# Reshaping a nanobody interface against AmmeMemoRadiSam system protein A

The target is bacterial AmmeMemoRadiSam system protein A, or possibly one domain of it: MNYSKAEKELLLRLARSTIEAHLKGQTPPDPPDPPPALSEPRGVFVSLHRQGRLRGCIGYLEPIKPLLAAVQEMAAAAAFRDPRFPPVRPEELADLHLEISVLSPMQRIFKVEEIEVGKHGLYIERGLARGLLLPQVATQYGWDRLTFLEQTCLKAGMPPDAWKDPDTRIYVFTAEVFTDEPEKPESLTQEPKAP

The starting binder is a 124-residue nanobody: EVQLVESGGGLVRAGGSLRLSCAASLRTYSFRIAAMGWFRQDPGKEREFVAAIRWSNGDTSYPDSVKGRFTISKDNARNAVYLQMNNLKPEDTAVYYCAVTLDFVFGSGAPIYWGQGTQVTVSS

The predicted pose of the binder on its target:
């Protein structure tokens, strides 16, 4: 996956205009004649931040619908249907910063040595327990492979050594992440951990 | 957001069989089922995992205590899951709960939604 600057900008504008249209009770606009790459099915997360804090984050894991449609749906979901937050209000819109994470298809692995910290995200499941961490999380915290794996187990509500269980399924994926927020000076991007 | 309706519980003699059913009704049109399954609980104990089925590919999972005796299956069109329980033993007596997880992931993890439970009693 390697999206052009124009394709990334189109997806970010689509996400924002979808949120705007919902706030106005209007149908979100469809972009005319979209680039073919944006019609490929992809898993996607849309993340919203306001004043440096998470404001909503919802995603599809599986590539079940075209990327354009998935971005519209996940933008609306992140803004209005994330149960951790109240729905976005019109006065918040100017302060929202959007981040889109486009996921590669999940690849099941059978040896933990296949995990490449800095490249891969992790998805882990056992029965109904499910947990996922995006690639940048391990890099942000400086985790090695084992720590990344243990933290993903904990995200799923499983013990940190659950990856050793033969019933646990481990998947890797890559993500292409882009945002409408200008790159900050280094001192401004190093914030304390937040929930 | 999700309503689960279980059925099929009851009283059965040891060595007998029962079939549990559970149908999921999704209240929001953008949610999709990721997996469904069954848990059981004796009074005063934690819920015990019994079976799960992944919606995308039909993969199943069971603990050793029920392998070979219990079979989970699904019906995509009805958003339903079934648990066929064979060669039942008195220790299988419990309240059985249907559970579902959806294809959305929140920053706090994936929630599990639970049914109201159905009683299964296995007599000697």
């Amino acid at each position: 996956m390697n999206y052009s600057k124009a394709e990334k900008e189109l997806l970010l504008r689509l996400a924002r205009s979808t949120i705007e249209a919902h706030l106005k009770g209007q149908t979100p606009p469809d972009p005319p004649d979209p680039p073919p790459a944006l019609s490929e099915p992809r898993g996607v997360f849309v993340s919203l931040h306001r004043q440096g804090r998470l404001r909503g984050c919802i995603g599809y894991l599986e590539p079940i619908k075209p990327l354009l449609a998935a971005v519209q749906e996940m933008a609306a979901a992140a803004a209005f249907r994330d149960p951790r937050f109240p729905p976005v209000r019109p006065e918040e819109l100017a302060d929202l910063h959007l981040e889109i994470s486009v996921l590669s298809p999940m690849q099941r692995i059978f040896k933990v040595e296949e995990i490449e910290v800095g490249k891969h995200g992790l998805y882990i499941e056992r029965g109904l327990a499910r947990g996922l961490l995006l690639p940048q999380v391990a890099t942000q915290y400086g985790w090695d492979r084992l720590t990344f794996l243990e933290q993903t187990c904990l995200k799923a509500g499983m013990p940190p050594d659950a990856w050793k269980d033969p019933d646990t399924r481990i998947y890797v994926f890559t993500a292409e992440v882009f945002t409408d927020e200008p790159e900050k000076p280094e001192s401004l991007t190093q914030e304390p951990k937040a929930p | 957001e999700v309503q689960l309706v279980e059925s099929g519980g009851g009283l059965v003699r040891a060595g007998g069989s029962l079939r549990l059913s559970c149908a999921a009704s999704l209240r929001t049109y953008s949610f999709r089922i990721a997996a469904m399954g069954w848990f059981r609980q004796d009074p005063g104990k934690e819920r015990e995992f019994v079976a799960a089925i992944r919606w995308s590919n039909g993969d199943t999972s069971y603990p050793d205590s029920v392998k070979g005796r219990f079979t989970i299956s699904k019906d995509n069109a009805r958003n339903a899951v079934y648990l066929q329980m064979n060669n039942l033993k008195p220790e299988d007596t419990a309240v059985y709960y249907c559970a579902v997880t959806l294809d959305f992931v929140f920053g706090s993890g994936a929630p599990i939604y639970w049914g109201q439970g159905t009683q299964v009693t296995v007599s000697s």

Positions are numbered sequentially along each chain, not by an antibody scheme. All structures and outcomes here come from computational prediction at the interface, not from measurement.

The target site combines hydrophobic strand residues (F45, I58, Y60, L132), a helical face (E73, M74, A77, R81) and loop residues such as L61, I64 and L128. Its other charged groups include E62, E125, R130, K155 and R169. The binder's CDR1 lies near target Y60 and I64, its CDR2 faces E125 and R169, and its CDR3 stretches from I58 to R130. Each round mutates the parent, the best design so far.

## Round 1: G to M at position 37, T to Q at 101, F to I at 106

Binder G37 grazes target L128, T101 hydrogen-bonds to target R130, and F106 rests against target I58, P83 and R84. Predicted binding is far weaker, and no reliable pose emerges. The loss cannot be traced to any one mutation, and none is kept.

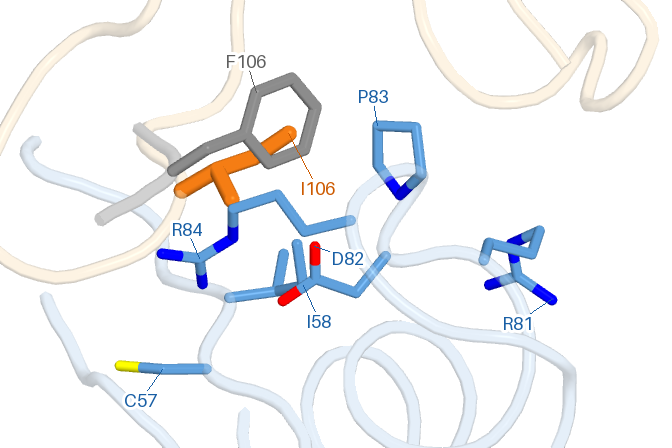
F to I at position 106 near target I58, P83 and R84, with the old side chain gray, the new one orange and target residues blue. Dashes in these pictures mark polar contacts in a single prediction; the text goes by what most predictions agree on, which may be fewer bonds.

## Round 2: R to D at position 32, S to Y at 108

Binder R32 leans on target I64, while S108 brushes target R84 and K155. The variant comes out behind in the prediction. D32 finds no lasting partner. Y108 meets target L132, L133, K155 and Q190 to P192, but backbone hydrogen bonds from binder S30 to target Y60 and binder G107 to target K155 disappear. The new contacts may come at the cost of the original seating.

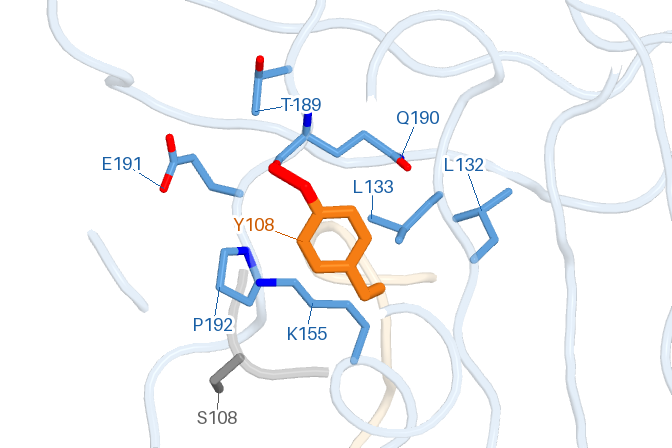
S to Y at position 108 near target L132, K155 and Q190, with the old binder laid onto the new pose.

## Round 3: R to Q at position 54, L to G at 102

Binder R54 forms salt bridges with target E62 and E125 and a hydrogen bond with Y171. The backbone of binder L102 bonds to target R130. This is a much poorer predicted binder, with no dependable placement. Glutamine gives up the positive charge and glycine may loosen CDR3, so either could be responsible.

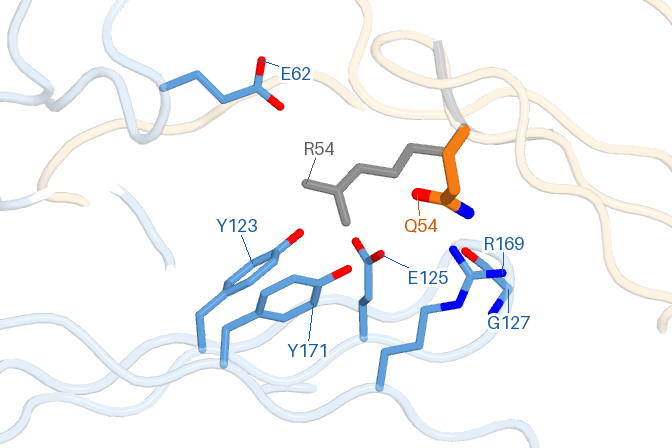
R to Q at position 54 near target E62, E125 and Y171, with the variant laid onto the earlier design's pose.

## Round 4: S to K at position 108

Binder S108 sits at the fringe of target R84 and K155. Predicted affinity is essentially unchanged, so the parent stays. K108 makes no persistent contact, and binder T101 no longer presses against target R130. The flexible lysine can probably turn away from its positive neighbours.

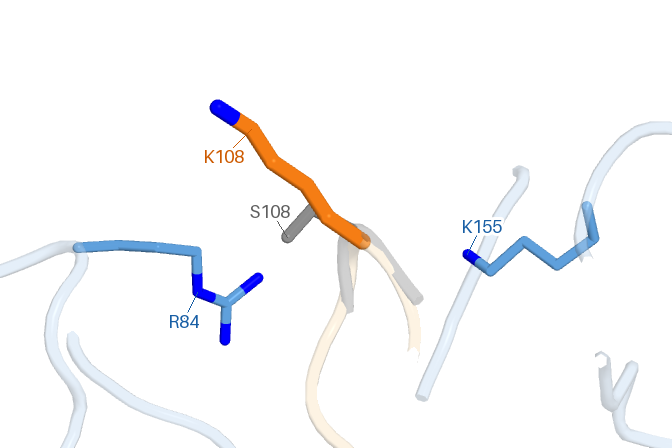
S to K at position 108 near target R84 and K155.

## Round 5: R to N at position 32, T to S at 101

Binder R32 contacts target I64, and T101 both touches and hydrogen-bonds to target R130. Predicted binding is weaker. N32 only skims target Y60, I64 and K65, while S101 keeps the bond but loses the close fit. Both replacements remove carbon surface, a cost that new contacts elsewhere with target R81 and R169 apparently do not offset.

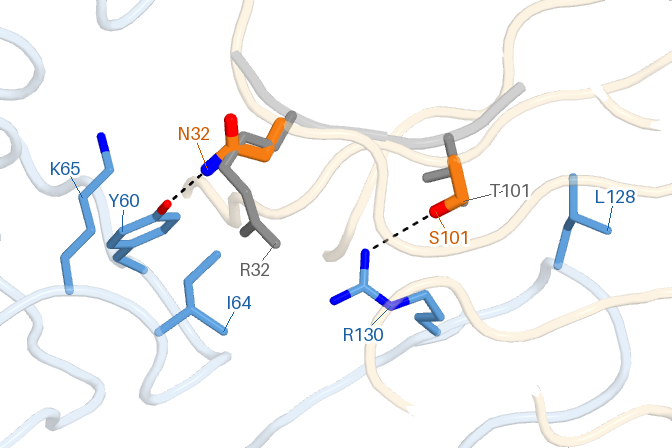
T to S at position 101 and R to N at 32, near target R130 and I64.

## Round 6: R to M at position 32, F to R at 104, V to N at 105

Binder R32 touches target I64, and F104 touches I58. Binder V105 lies against target F45 and L61 and pairs its backbone with G59. The variant falls far behind in the prediction and cannot be placed with confidence. Putting charged and polar groups on a hydrophobic patch is a plausible cause, though the mutations are not separated.

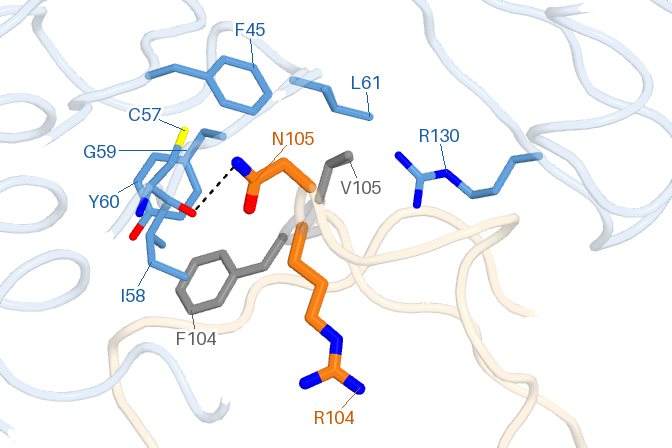
V to N at position 105 and F to R at 104, near target F45, I58 and L61.

## Round 7: A to L at position 35

Binder A35 scarcely reaches target L128. Predicted affinity is higher, and this variant becomes the parent. L35 settles against target L128 and R130. As the only mutation, it earns the credit, probably because its longer nonpolar side chain fills space that alanine leaves empty.

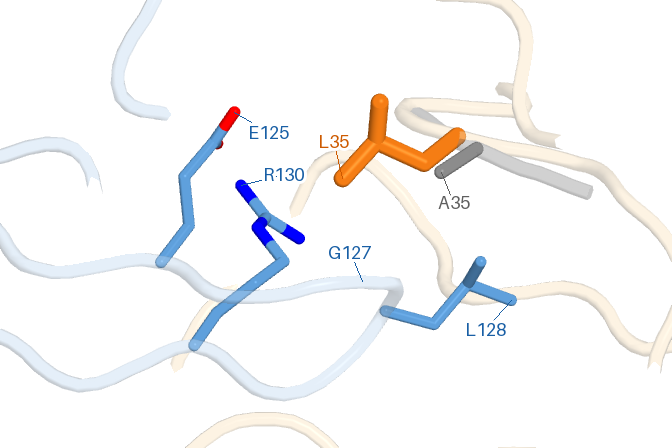
A to L at position 35 near target L128 and R130.

## Round 8: F to W at position 104, V to Y at 105, A to F at 110

Binder F104 contacts target I58, V105 contacts F45 and L61, and A110 contacts R130. The variant comes out ahead in the prediction, and all three mutations carry forward.

W104 spans target I58 and Y60 and the helical residues E73, M74, A77 and R81. Y105 keeps target F45 and the backbone bond to G59, and adds P195. F110 lies among target L61, Y123, R130 and L132. Broader aromatic coverage seems to outweigh lost contacts at binder S56, D103 and F106, although each ring's share is unknown.

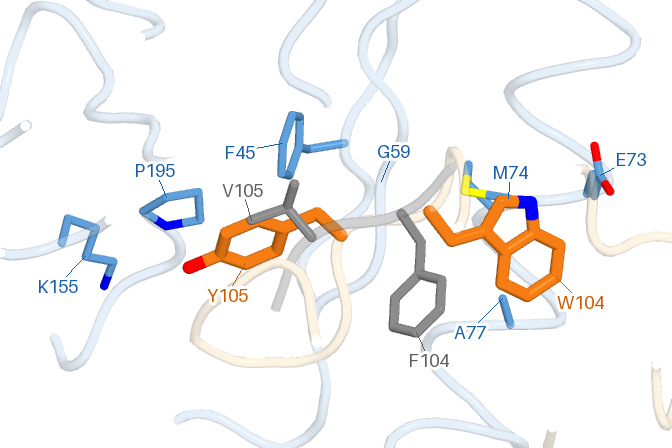
V to Y at position 105 and F to W at 104, near target F45, M74, A77 and P195.

## Round 9: F to E at position 31, D to H at 59, T to D at 101

Binder F31 rests on target R81, D59 forms a salt bridge with R169, and T101 touches L128 and bonds to R130. Predicted binding is much weaker, with no trustworthy pose. Acids beside arginines look attractive, but these displace nonpolar surface while the existing ion pair is removed. Which change matters most is unresolved.

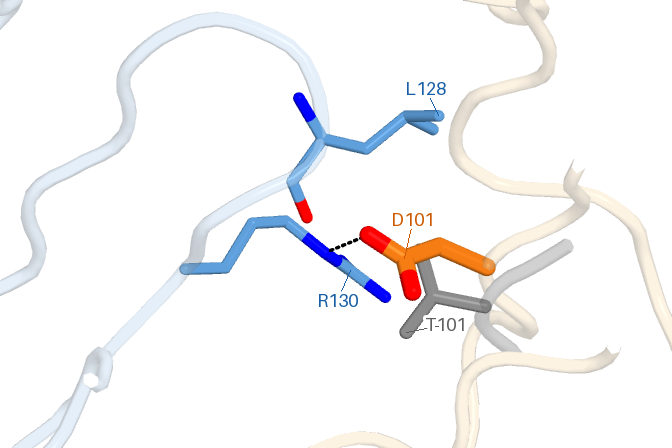
T to D at position 101 near target L128 and R130.

## Round 10: A to L at position 52, D to S at 59, Y to D at 105

Binder A52 grazes target L128, D59 pairs with R169, and Y105 lies against F45 and P195. The result is a poorer predicted binder. L52 reaches target G127 and L128, but binder L35 and F49 lose their hold on that loop, perhaps through crowding. S59 has no stable partner, and binder T101 loses its bond to target R130. D105 trades target P195 for a salt bridge with K155, which does not rescue the combination.

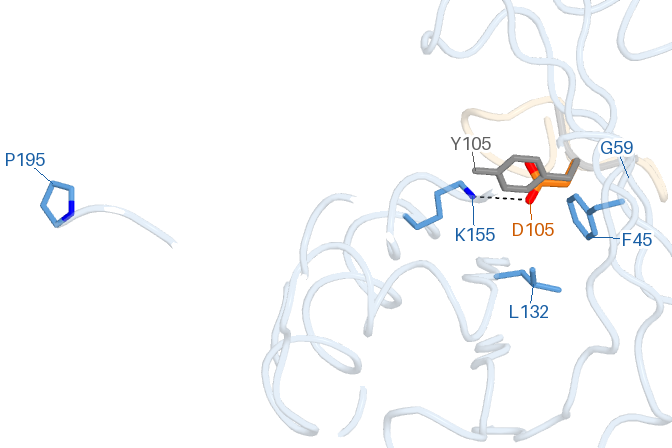
Y to D at position 105 near target F45, K155 and P195.

## Round 11: T to G at position 28

Binder T28 makes only glancing contact with target R81. Predicted affinity is lower. G28 has no regular contact, and the interface shifts elsewhere: binder L35 leaves target R130, and binder T101 loses its hydrogen bond there. Glycine may make CDR1 more flexible, since the local contact alone explains little.

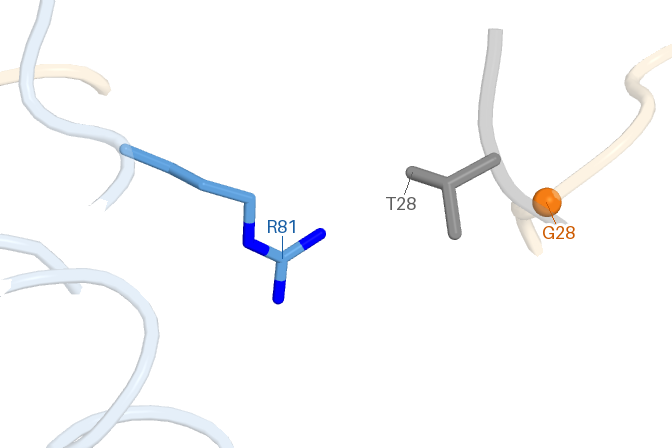
T to G at position 28 near target R81.

## Round 12: S to L at position 56, D to R at 59, F to Y at 110

Binder S56 brushes target E62, D59 pairs with R169, and F110 contacts L61, Y123, R130 and L132. The variant comes out about level in the prediction, and the parent is retained. L56 meets target E62 and I64. R59 finds a salt bridge with target E125, although it sits near the positive R169. Y110 loses target L61 and L132. Gains and losses may cancel.

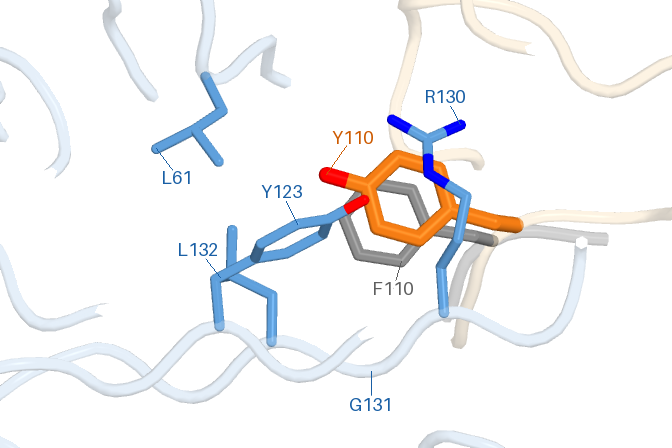
F to Y at position 110 near target L61, Y123, R130 and L132.

## Round 13: R to Y at position 54

Binder R54 pairs with target E125 while lying near the similarly charged R169. Predicted binding is weaker. Y54 touches and hydrogen-bonds to both residues, but is neutral. This isolated change suggests that the salt bridge is worth more than relief from the nearby repulsion.

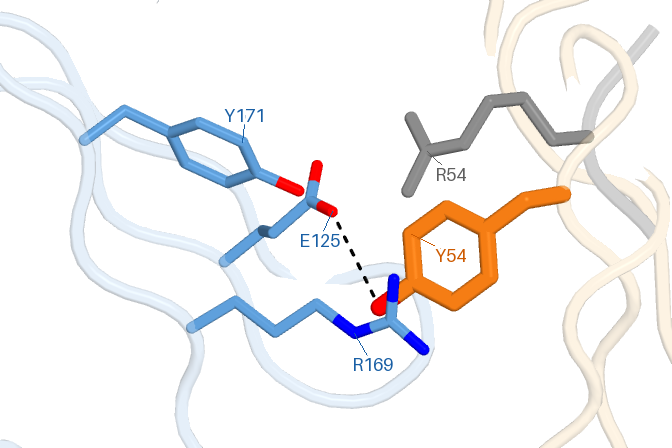
R to Y at position 54 near target E125, R169 and Y171.

## Round 14: F to I at position 106, S to G at 108

In this parent, binder F106 only lightly touches target I58 and P83, and S108 grazes R84 and K155. The variant is a better predicted binder and becomes the parent. I106 fits against target I58 and P83, G108 remains peripheral, and binder S30 gains a hydrogen bond to target E73.

Compact isoleucine may fit better now that W104 also occupies target I58, or glycine may ease the loop's turn. The same isoleucine appeared in round 1, so a poor combination need not condemn each of its members.

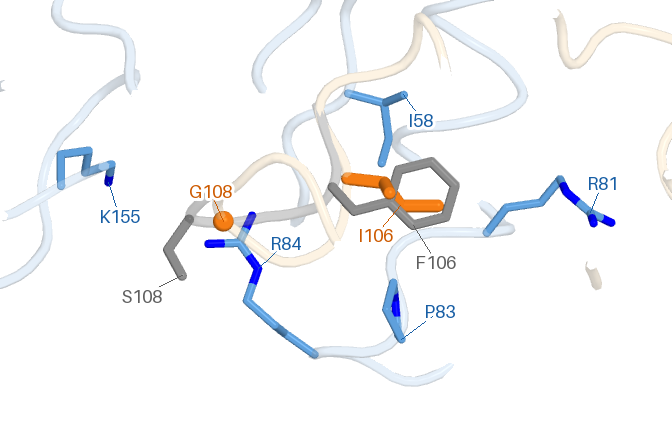
F to I at position 106 and S to G at 108, near target I58, P83, R84 and K155.

## Round 15: S to R at position 56, D to Q at 103, G to A at 108

Binder S56 skims target E62, D103 skims G59 to L61 and I64, and G108 skims R84 and K155. Predicted affinity is far lower. R56 gains a salt bridge with target E62, Q103 meets L61 and R130, and A108 stays marginal. Binder S30 and W104 both lose target E73, and binder R54 approaches the positive target R130. These shifts may contribute, but do not clearly explain so large a drop.

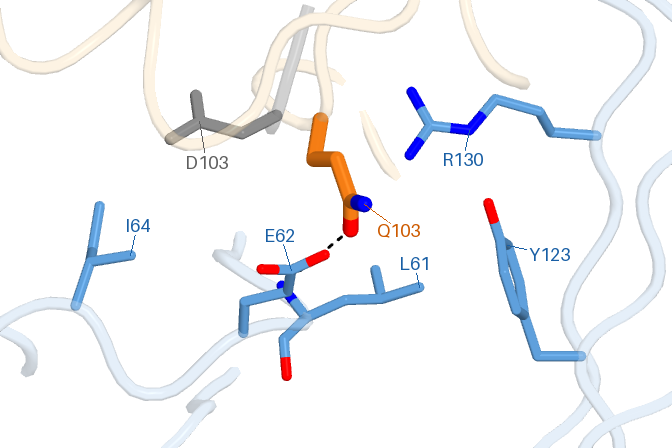
D to Q at position 103 near target L61 and R130.

## Round 16: R to D at position 32, I to T at 33

Binder R32 lies against target I64, while I33 has no consistent contact. The variant finishes behind the parent in the prediction. D32 disengages, T33 touches target E62, and binder D103 bonds to the target backbone at L61 and E62. Meanwhile, binder S30 loses target E73 and binder W104 loses target A77, suggesting a weaker predicted grip on the helix.

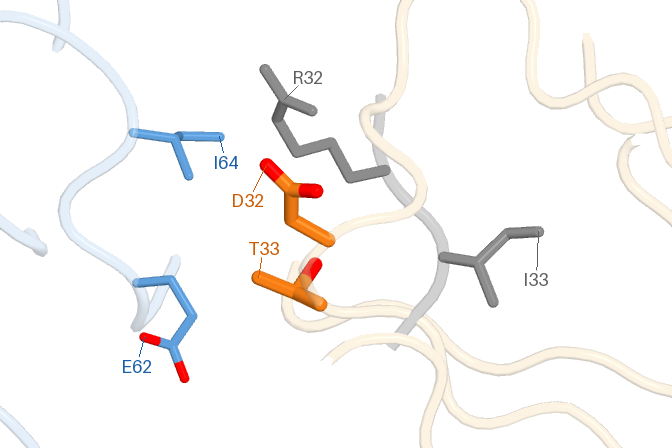
I to T at position 33 and R to D at 32, near target E62 and I64, with the old binder laid onto the new pose.

## The resulting design

The best design is the round 14 variant, carrying L35, W104, Y105, I106, G108 and F110: EVQLVESGGGLVRAGGSLRLSCAASLRTYSFRIALMGWFRQDPGKEREFVAAIRWSNGDTSYPDSVKGRFTISKDNARNAVYLQMNNLKPEDTAVYYCAVTLDWYIGGGFPIYWGQGTQVTVSS

Its predicted binding is far stronger than that of the starting nanobody, and its interface is modelled with confidence.

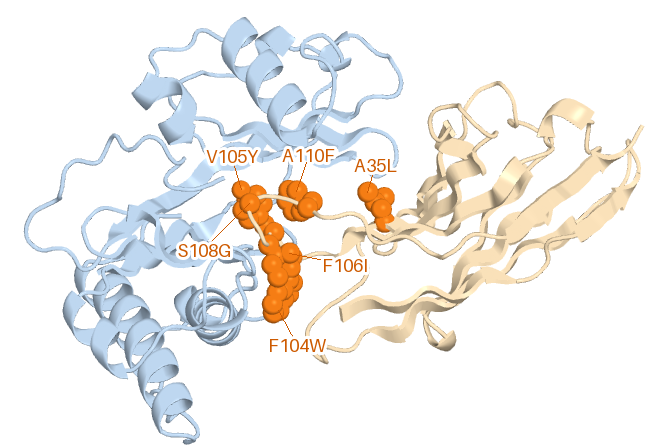
The whole final complex, with the target pale blue, the binder pale orange and side chains that differ from the start as orange spheres.

## What this target wants from a binder

The predictions favor broad hydrophobic coverage by CDR3. Binder W104 covers target I58, Y60 and the adjacent helix, Y105 covers F45 and P195, I106 covers I58 and P83, and F110 covers L61, Y123, R130 and L132. Evidence for these residues comes from combinations, whereas leucine at binder position 35, against target L128 and R130, helps on its own.

They also favor keeping the polar anchors: binder R54 with target E125, binder T101 and the L102 backbone with target R130, and the binder Y105 backbone with target G59. Binder D59 pairs with target R169, although arginine is tolerated there in one combination. Every variant replacing binder R32 or T101 falls behind, though always with other mutations present.

The predictions discourage replacing the nonpolar or aromatic residues at binder positions 104 and 105 with charged or small polar ones, removing the charge at 54, and placing glycine at 28. New contacts deserve caution whenever they displace existing ones around target E73, L128 or R130.